Our target was a nucleotidyltransferase domain-containing protein from Bacillota, possibly just one domain of it: MISDSEMEKYIEGWRRRADQARRRMEEQAREAFAAAKRLAGMLAAEPGVRRVWLYGSLAGYFKGYRRFEEDSDIDLAVEGLPPKDYFPVLARLNRELERNVDLIDLDACPAALKEAVQERGILLYERPELAADPCQRTAGPG

We began from this 66-residue minibinder: MEDELDEFAEEIQDRFDALDRELRAREAAAGSSSSSAAARSSLIRWYFIREAARQYKELRRRLLRR

The site combined a helical stretch of the target, running from Pro83 through Phe87 to Arg95, with a strand from Asp102 to Asp105 and the neighboring loops. The binder's first helix lay against the target's Lys84, Phe87 and Arg95, while its second reached across both helix and strand. Every structure and every change in binding described here came from a computational model, and none was observed in an experiment.

The first step changed the binder's Gln13 to Phe and Arg50 to His, and the result ranked far lower than the start. Gln13 had rested against the target's Lys84. Arg50 had formed a salt bridge with the target's Asp102 and a hydrogen bond to the backbone of Leu103. Histidine is shorter and mostly uncharged, so it would struggle to do either job. But the model could no longer place the binder reliably, and we could not divide the blame between the mutations. The starting sequence remained our working design.

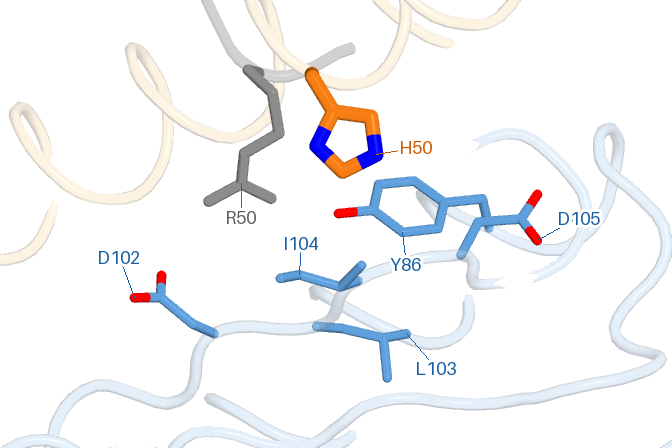
Arg50 to His near the target's Asp102 and Leu103, with the old side chain in gray, the new one in orange and target residues in blue. Each close-up shows one of several predicted models, with close polar atoms joined by dashes; the text follows the consensus of the predictions, so the two can differ.

Next came Asp6 to Arg together with Ala53 to Gly, which left the binder much less likely to bind, by the model. Asp6 had paired with the target's Arg95, so the swap would put like charges together. Ala53 had only grazed the target's Tyr86, Phe87, Leu90 and Asp102, but glycine tends to destabilize a helix. Either could have mattered, and with no dependable structure to inspect, we could not say which.

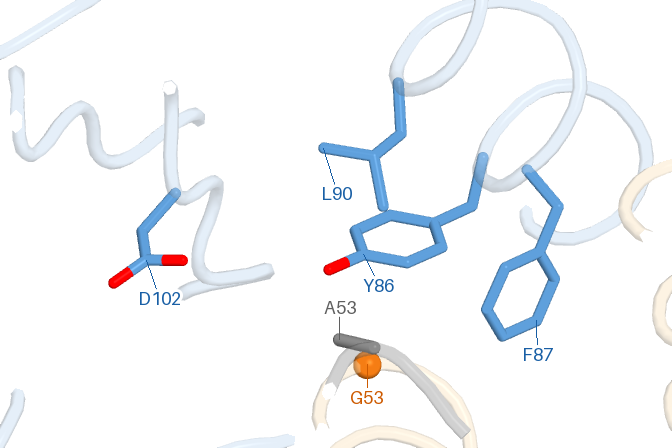
Ala53 to Gly beside the target's Tyr86, Phe87, Leu90 and Asp102.

With Ser42 to Ala and Ile49 to Gln, both in the second helix, the binder came out ahead in the prediction. Ser42 had made no lasting contact, whereas alanine brushed the target's Ala108. Gln49 kept isoleucine's packing against the target's Tyr86 and also reached Phe87, and the binder's Trp46 now leaned on Ala108. Both new residues suit a helix well, which may have helped it settle, though neither was tested alone. This became the working design.

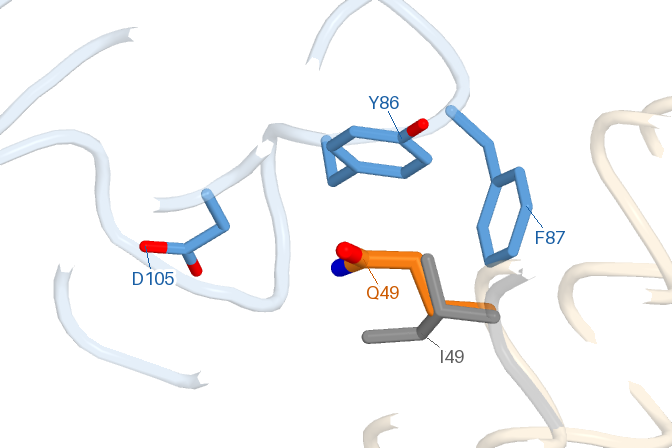
Ile49 to Gln with the target's Tyr86, Phe87 and Asp105.

Changing Arg60 to Trp lowered the predicted affinity. Near the end of the second helix, this arginine had donated hydrogen bonds to the backbone of the target's Asn94, Leu97 and Glu98, where a helix turns into a loop. Tryptophan lay against Asn94 and Glu98 but made none of those bonds. Exposed carbonyls at a helix end are natural partners for arginine, and extra bulk was apparently a poor substitute.

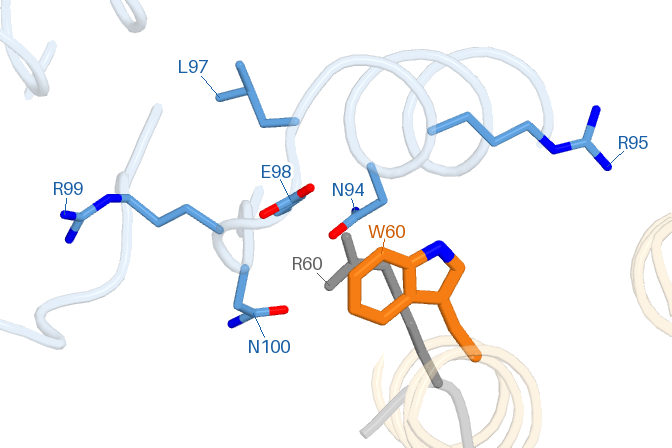
Arg60 to Trp beside the target's Asn94, Leu97 and Glu98.

When Asp6 went to Gln, the ranking hardly moved. The salt bridge to the target's Arg95 became a hydrogen bond to the same residue, suggesting that a neutral polar partner was enough here. With nothing gained, the working design kept its aspartate.

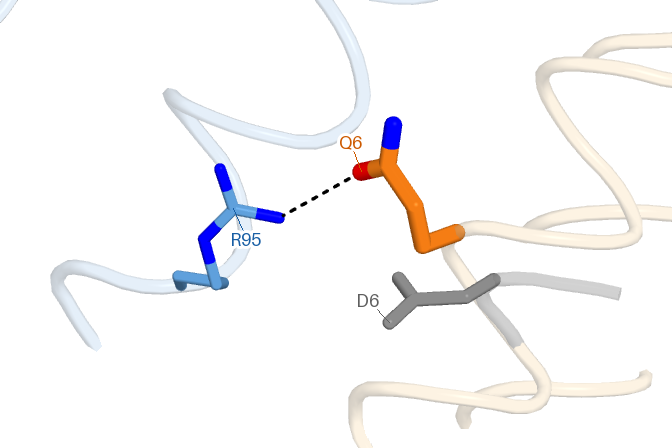
Asp6 to Gln facing the target's Arg95.

The following step, Arg50 to Phe, gave what was expected to be a weaker binder. In the working design, Arg50 bridged to the target's Asp102, hydrogen bonded to Tyr86 and the Leu103 backbone, and lay along Ile104. Phenylalanine held no persistent contact at all, and the binder's Trp46 lost touch with Ile104 too. The binder's Lys57 picked up a salt bridge to Asp102, but that evidently did not compensate. This edge of the strand seemed to call for a long, charged hydrogen-bond donor.

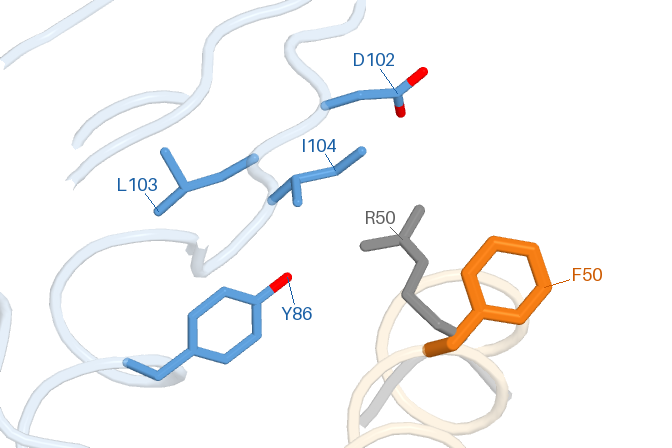
Arg50 to Phe near the target's Tyr86, Asp102, Leu103 and Ile104.

Tyr56 to Phe ranked higher. This mutation removed only a hydroxyl from a ring in the second helix. Tyrosine had packed against the target's Ala91 and Asn94, and phenylalanine kept both while adding Leu90. A plausible reading was that the plain ring settled more readily against that hydrophobic leucine. We carried Phe56 forward.

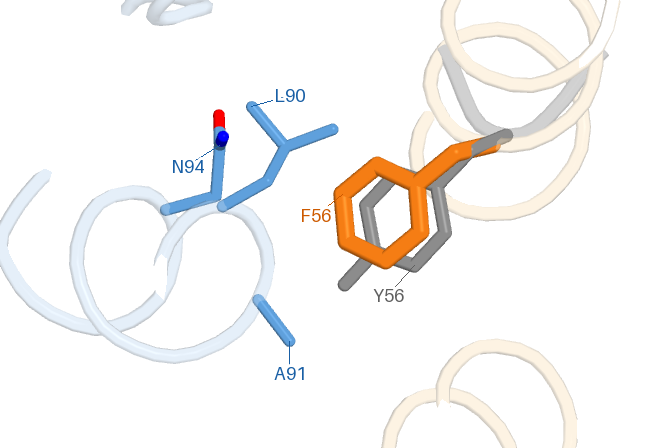
Tyr56 to Phe against the target's Leu90, Ala91 and Asn94.

On the first helix, Gln13 to Tyr came out behind in the prediction. By now the glutamine was hydrogen bonding to the backbone of the target's Pro83 and Phe87, as well as touching Lys84, Phe87 and Pro88. Tyrosine retained only the packing on Lys84 and Pro88. A slim, flexible amide could reach backbone atoms that a rigid ring apparently could not.

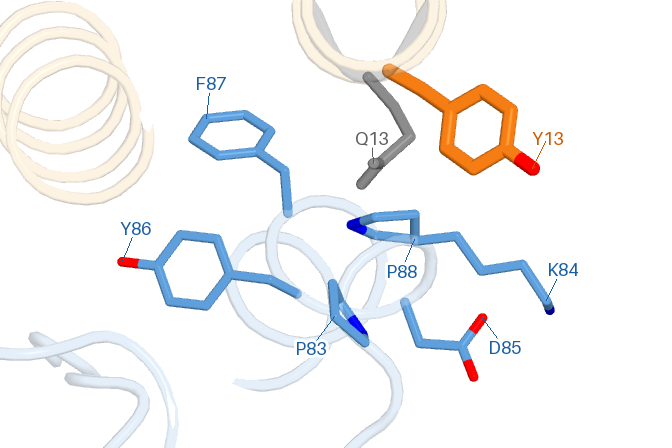
Gln13 to Tyr along the target's Pro83, Lys84, Phe87 and Pro88.

Arg60 to Met brought a large drop in predicted affinity. Methionine is long and flexible like arginine, and it still touched the target's Asn94, but it could not donate the hydrogen bonds to the backbone of Asn94, Leu97 and Glu98. Across the interface, the binder's Gln13 also let go of the target's Phe87 and Pro88. Taken with the tryptophan result, this suggested that arginine's polar tip was what counted, perhaps helping to position the whole binder.

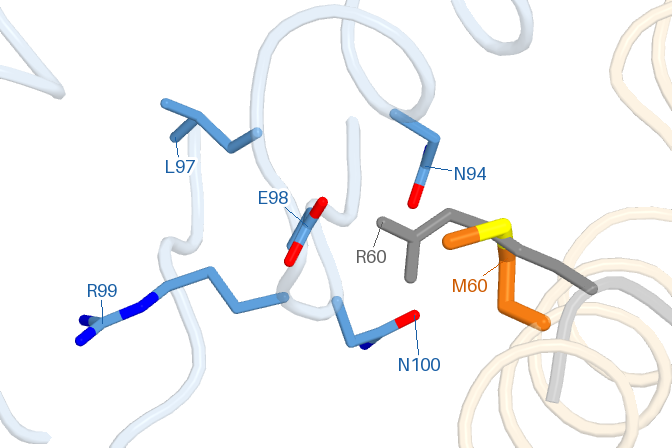
Arg60 to Met near the target's Asn94, Leu97 and Glu98.

Trp46 to Phe, paired with Phe56 to Tyr, made the design less likely to bind, by the model. The smaller ring at 46 touched the same target patch as tryptophan: Ile104, Ala108, Cys109, Pro110 and Leu113. Tyr56 lost the target's Leu90. Elsewhere, the binder's Leu43 gained contact with Pro110, while its Gln13 lost the bond to the Phe87 backbone and the packing on Pro88. Phenylalanine may have covered the patch less fully, but undoing the earlier gain at 56 could equally have explained the result.

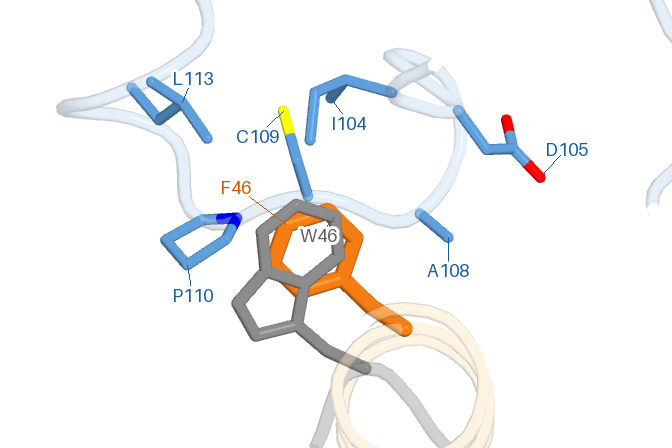
Trp46 to Phe among the target's Ile104, Ala108, Cys109, Pro110 and Leu113.

After Ile12 to Leu, the design was expected to be a stronger binder. Both side chains packed on the target's Phe87, so the direct contact did not explain the difference. The binder's Gln13 gained a hydrogen bond to the backbone of the target's Tyr86, while its Arg50 lost one to that tyrosine. Leucine is more comfortable in a helix and may have let its neighbor sit better. Leu12 joined the working design.

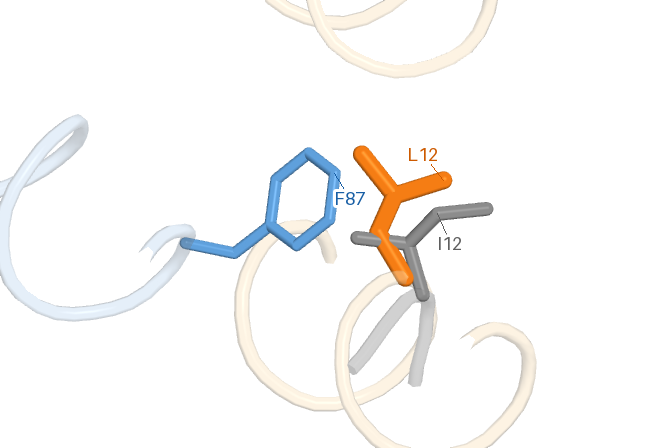
Ile12 to Leu against the target's Phe87.

Asp17 to Asn with Phe56 to Tyr finished level in the prediction. Position 17 only skimmed the target's Lys84, before and after. This time Tyr56 kept the contact with the target's Leu90, along with Ala91 and Asn94. That fitted the idea that reaching Leu90 mattered more than the hydroxyl itself, although the second mutation blurred the comparison. We kept neither change.

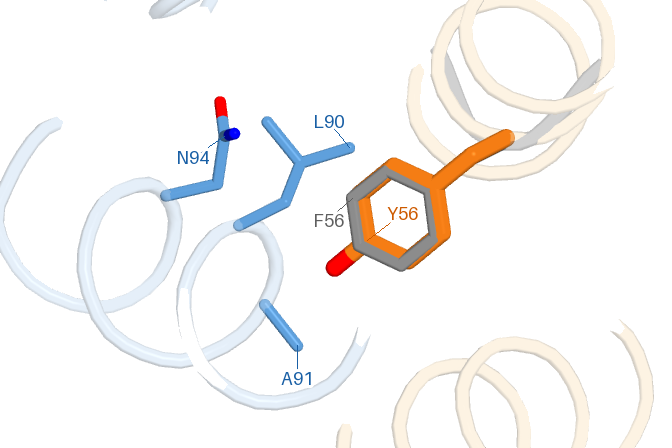
Phe56 to Tyr with the target's Leu90, Ala91 and Asn94.

Ser33 to Gly left the predicted affinity essentially unchanged. This position lay in the loop joining the binder's helices, and neither residue engaged the target, so there was little at stake. The serine stayed.

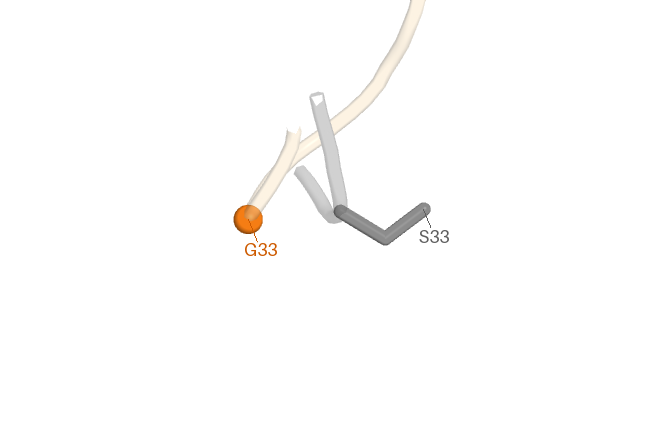
Ser33 to Gly, with the old binder laid onto the new pose and no target residue close enough to draw.

The mutation Phe16 to Trp ranked lower. In the first helix, Phe16 had packed on the target's Phe87, whereas tryptophan rested on Pro83 instead. The binder's Gln13 also lost its bond to the Tyr86 backbone. The larger ring seemed not to fit the same space, giving up an aromatic partner and disturbing a neighbor.

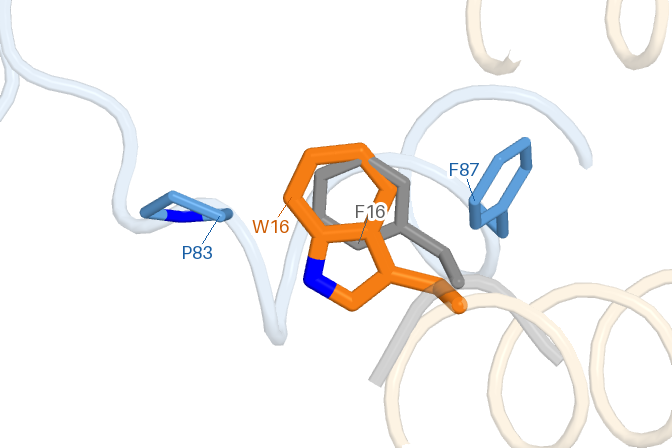
Phe16 to Trp beside the target's Pro83 and Phe87.

With Leu12 to Asn and Ala52 to Tyr, the design was about as likely to bind as before, by the model. Asn12 still touched the target's Phe87. Alanine at 52 had met only Phe87, but tyrosine also packed on Tyr86 and Leu90 and hydrogen bonded to the Phe87 backbone. Around them, the binder's Phe16 reached the target's Lys84, its Phe48 reached Phe87, and its Gln49 bonded to the Pro83 backbone. Meanwhile its Ala9 left Phe87, and its Gln13 lost the backbone bonds to Pro83 and Tyr86. Gains and losses may have cancelled, and the working design stood.

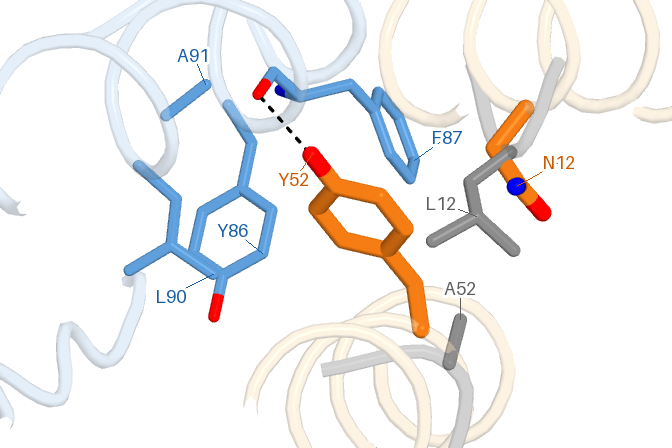
Ala52 to Tyr and Leu12 to Asn around the target's Tyr86, Phe87, Leu90 and Ala91.

Combining Arg50 to Phe with Phe56 to Asn put the binder far behind in the prediction. No trustworthy bound structure emerged. The pair removed both the arginine that held the target's Asp102 and Leu103 and the ring that covered Leu90, Ala91 and Asn94. Phe50 alone had been less damaging in an earlier design, so a small polar residue at 56 probably added to the loss.

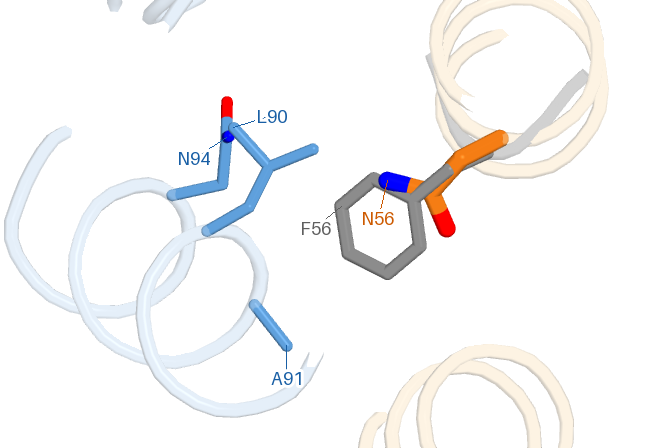
Phe56 to Asn near the target's Leu90, Ala91 and Asn94.

Gln13 to Phe, made on its own, gave a lower predicted affinity. Like tyrosine, phenylalanine kept the packing on the target's Lys84 and Pro88 but made no backbone hydrogen bonds, where glutamine had reached Pro83, Tyr86 and Phe87. The binder's Ala9 also came away from Phe87. New contacts from the binder's Phe16 to Lys84, Phe48 to Phe87 and Gln49 to Asp105 did not make up the difference. Both rings thus pointed to the value of glutamine's amide.

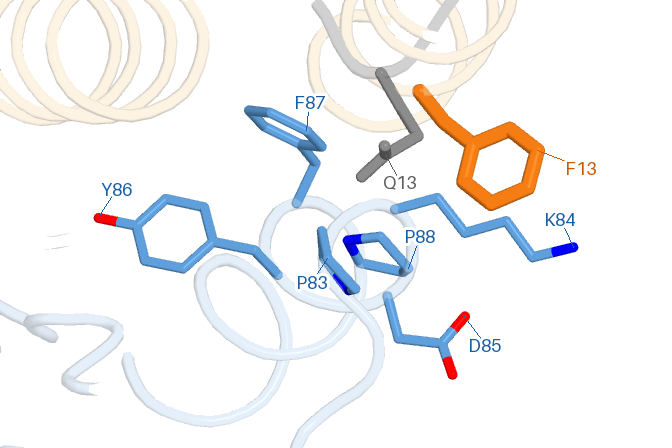
Gln13 to Phe along the target's Pro83, Lys84, Tyr86, Phe87 and Pro88.

The best design overall carried Ile12 to Leu, Ser42 to Ala, Ile49 to Gln and Tyr56 to Phe. It ranked far higher than the start, and the model was confident of its interface. Here was its sequence: MEDELDEFAEELQDRFDALDRELRAREAAAGSSSSSAAARSALIRWYFQREAARQFKELRRRLLRR

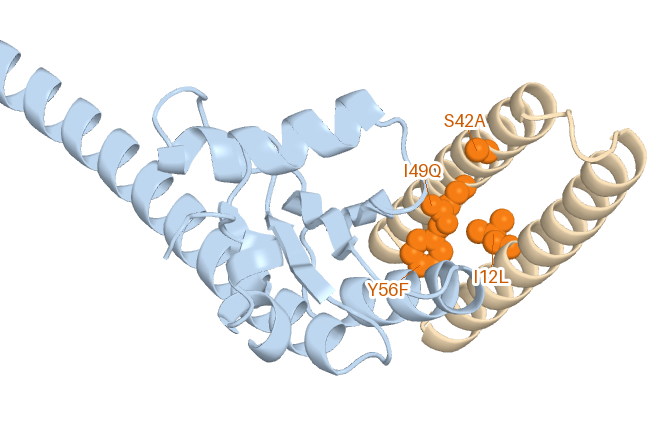
The whole final complex, with the target in pale blue, the binder in pale orange and the side chains that differ from the start as orange spheres.

So what did this target want? The predictions favored a nonpolar cradle for its Phe87, built from the binder's Ala9, Leu12, Phe16 and Ala52, with Gln49 against the neighboring Tyr86. They favored an aromatic ring at binder position 56 that reached the target's Leu90, most consistently phenylalanine. The binder's Trp46 covered the patch from Ile104 to Leu113, though its size was never tested alone.

Around that packing, the predictions favored polar side chains able to reach the target's backbone: the binder's Gln13 at Pro83, Tyr86 and Phe87, its Arg50 at Leu103 with a salt bridge to Asp102, and its Arg60 at Asn94, Leu97 and Glu98. Binder position 6 accepted either aspartate or glutamine opposite Arg95, and Lys57 paired with the target's Asp73. The clearest things to avoid were rings at 13 and 50, hydrophobic replacements at 60 and a larger ring at 16. Arginine at 6, glycine at 53 and asparagine at 56 were also suspect, but appeared only alongside other mutations.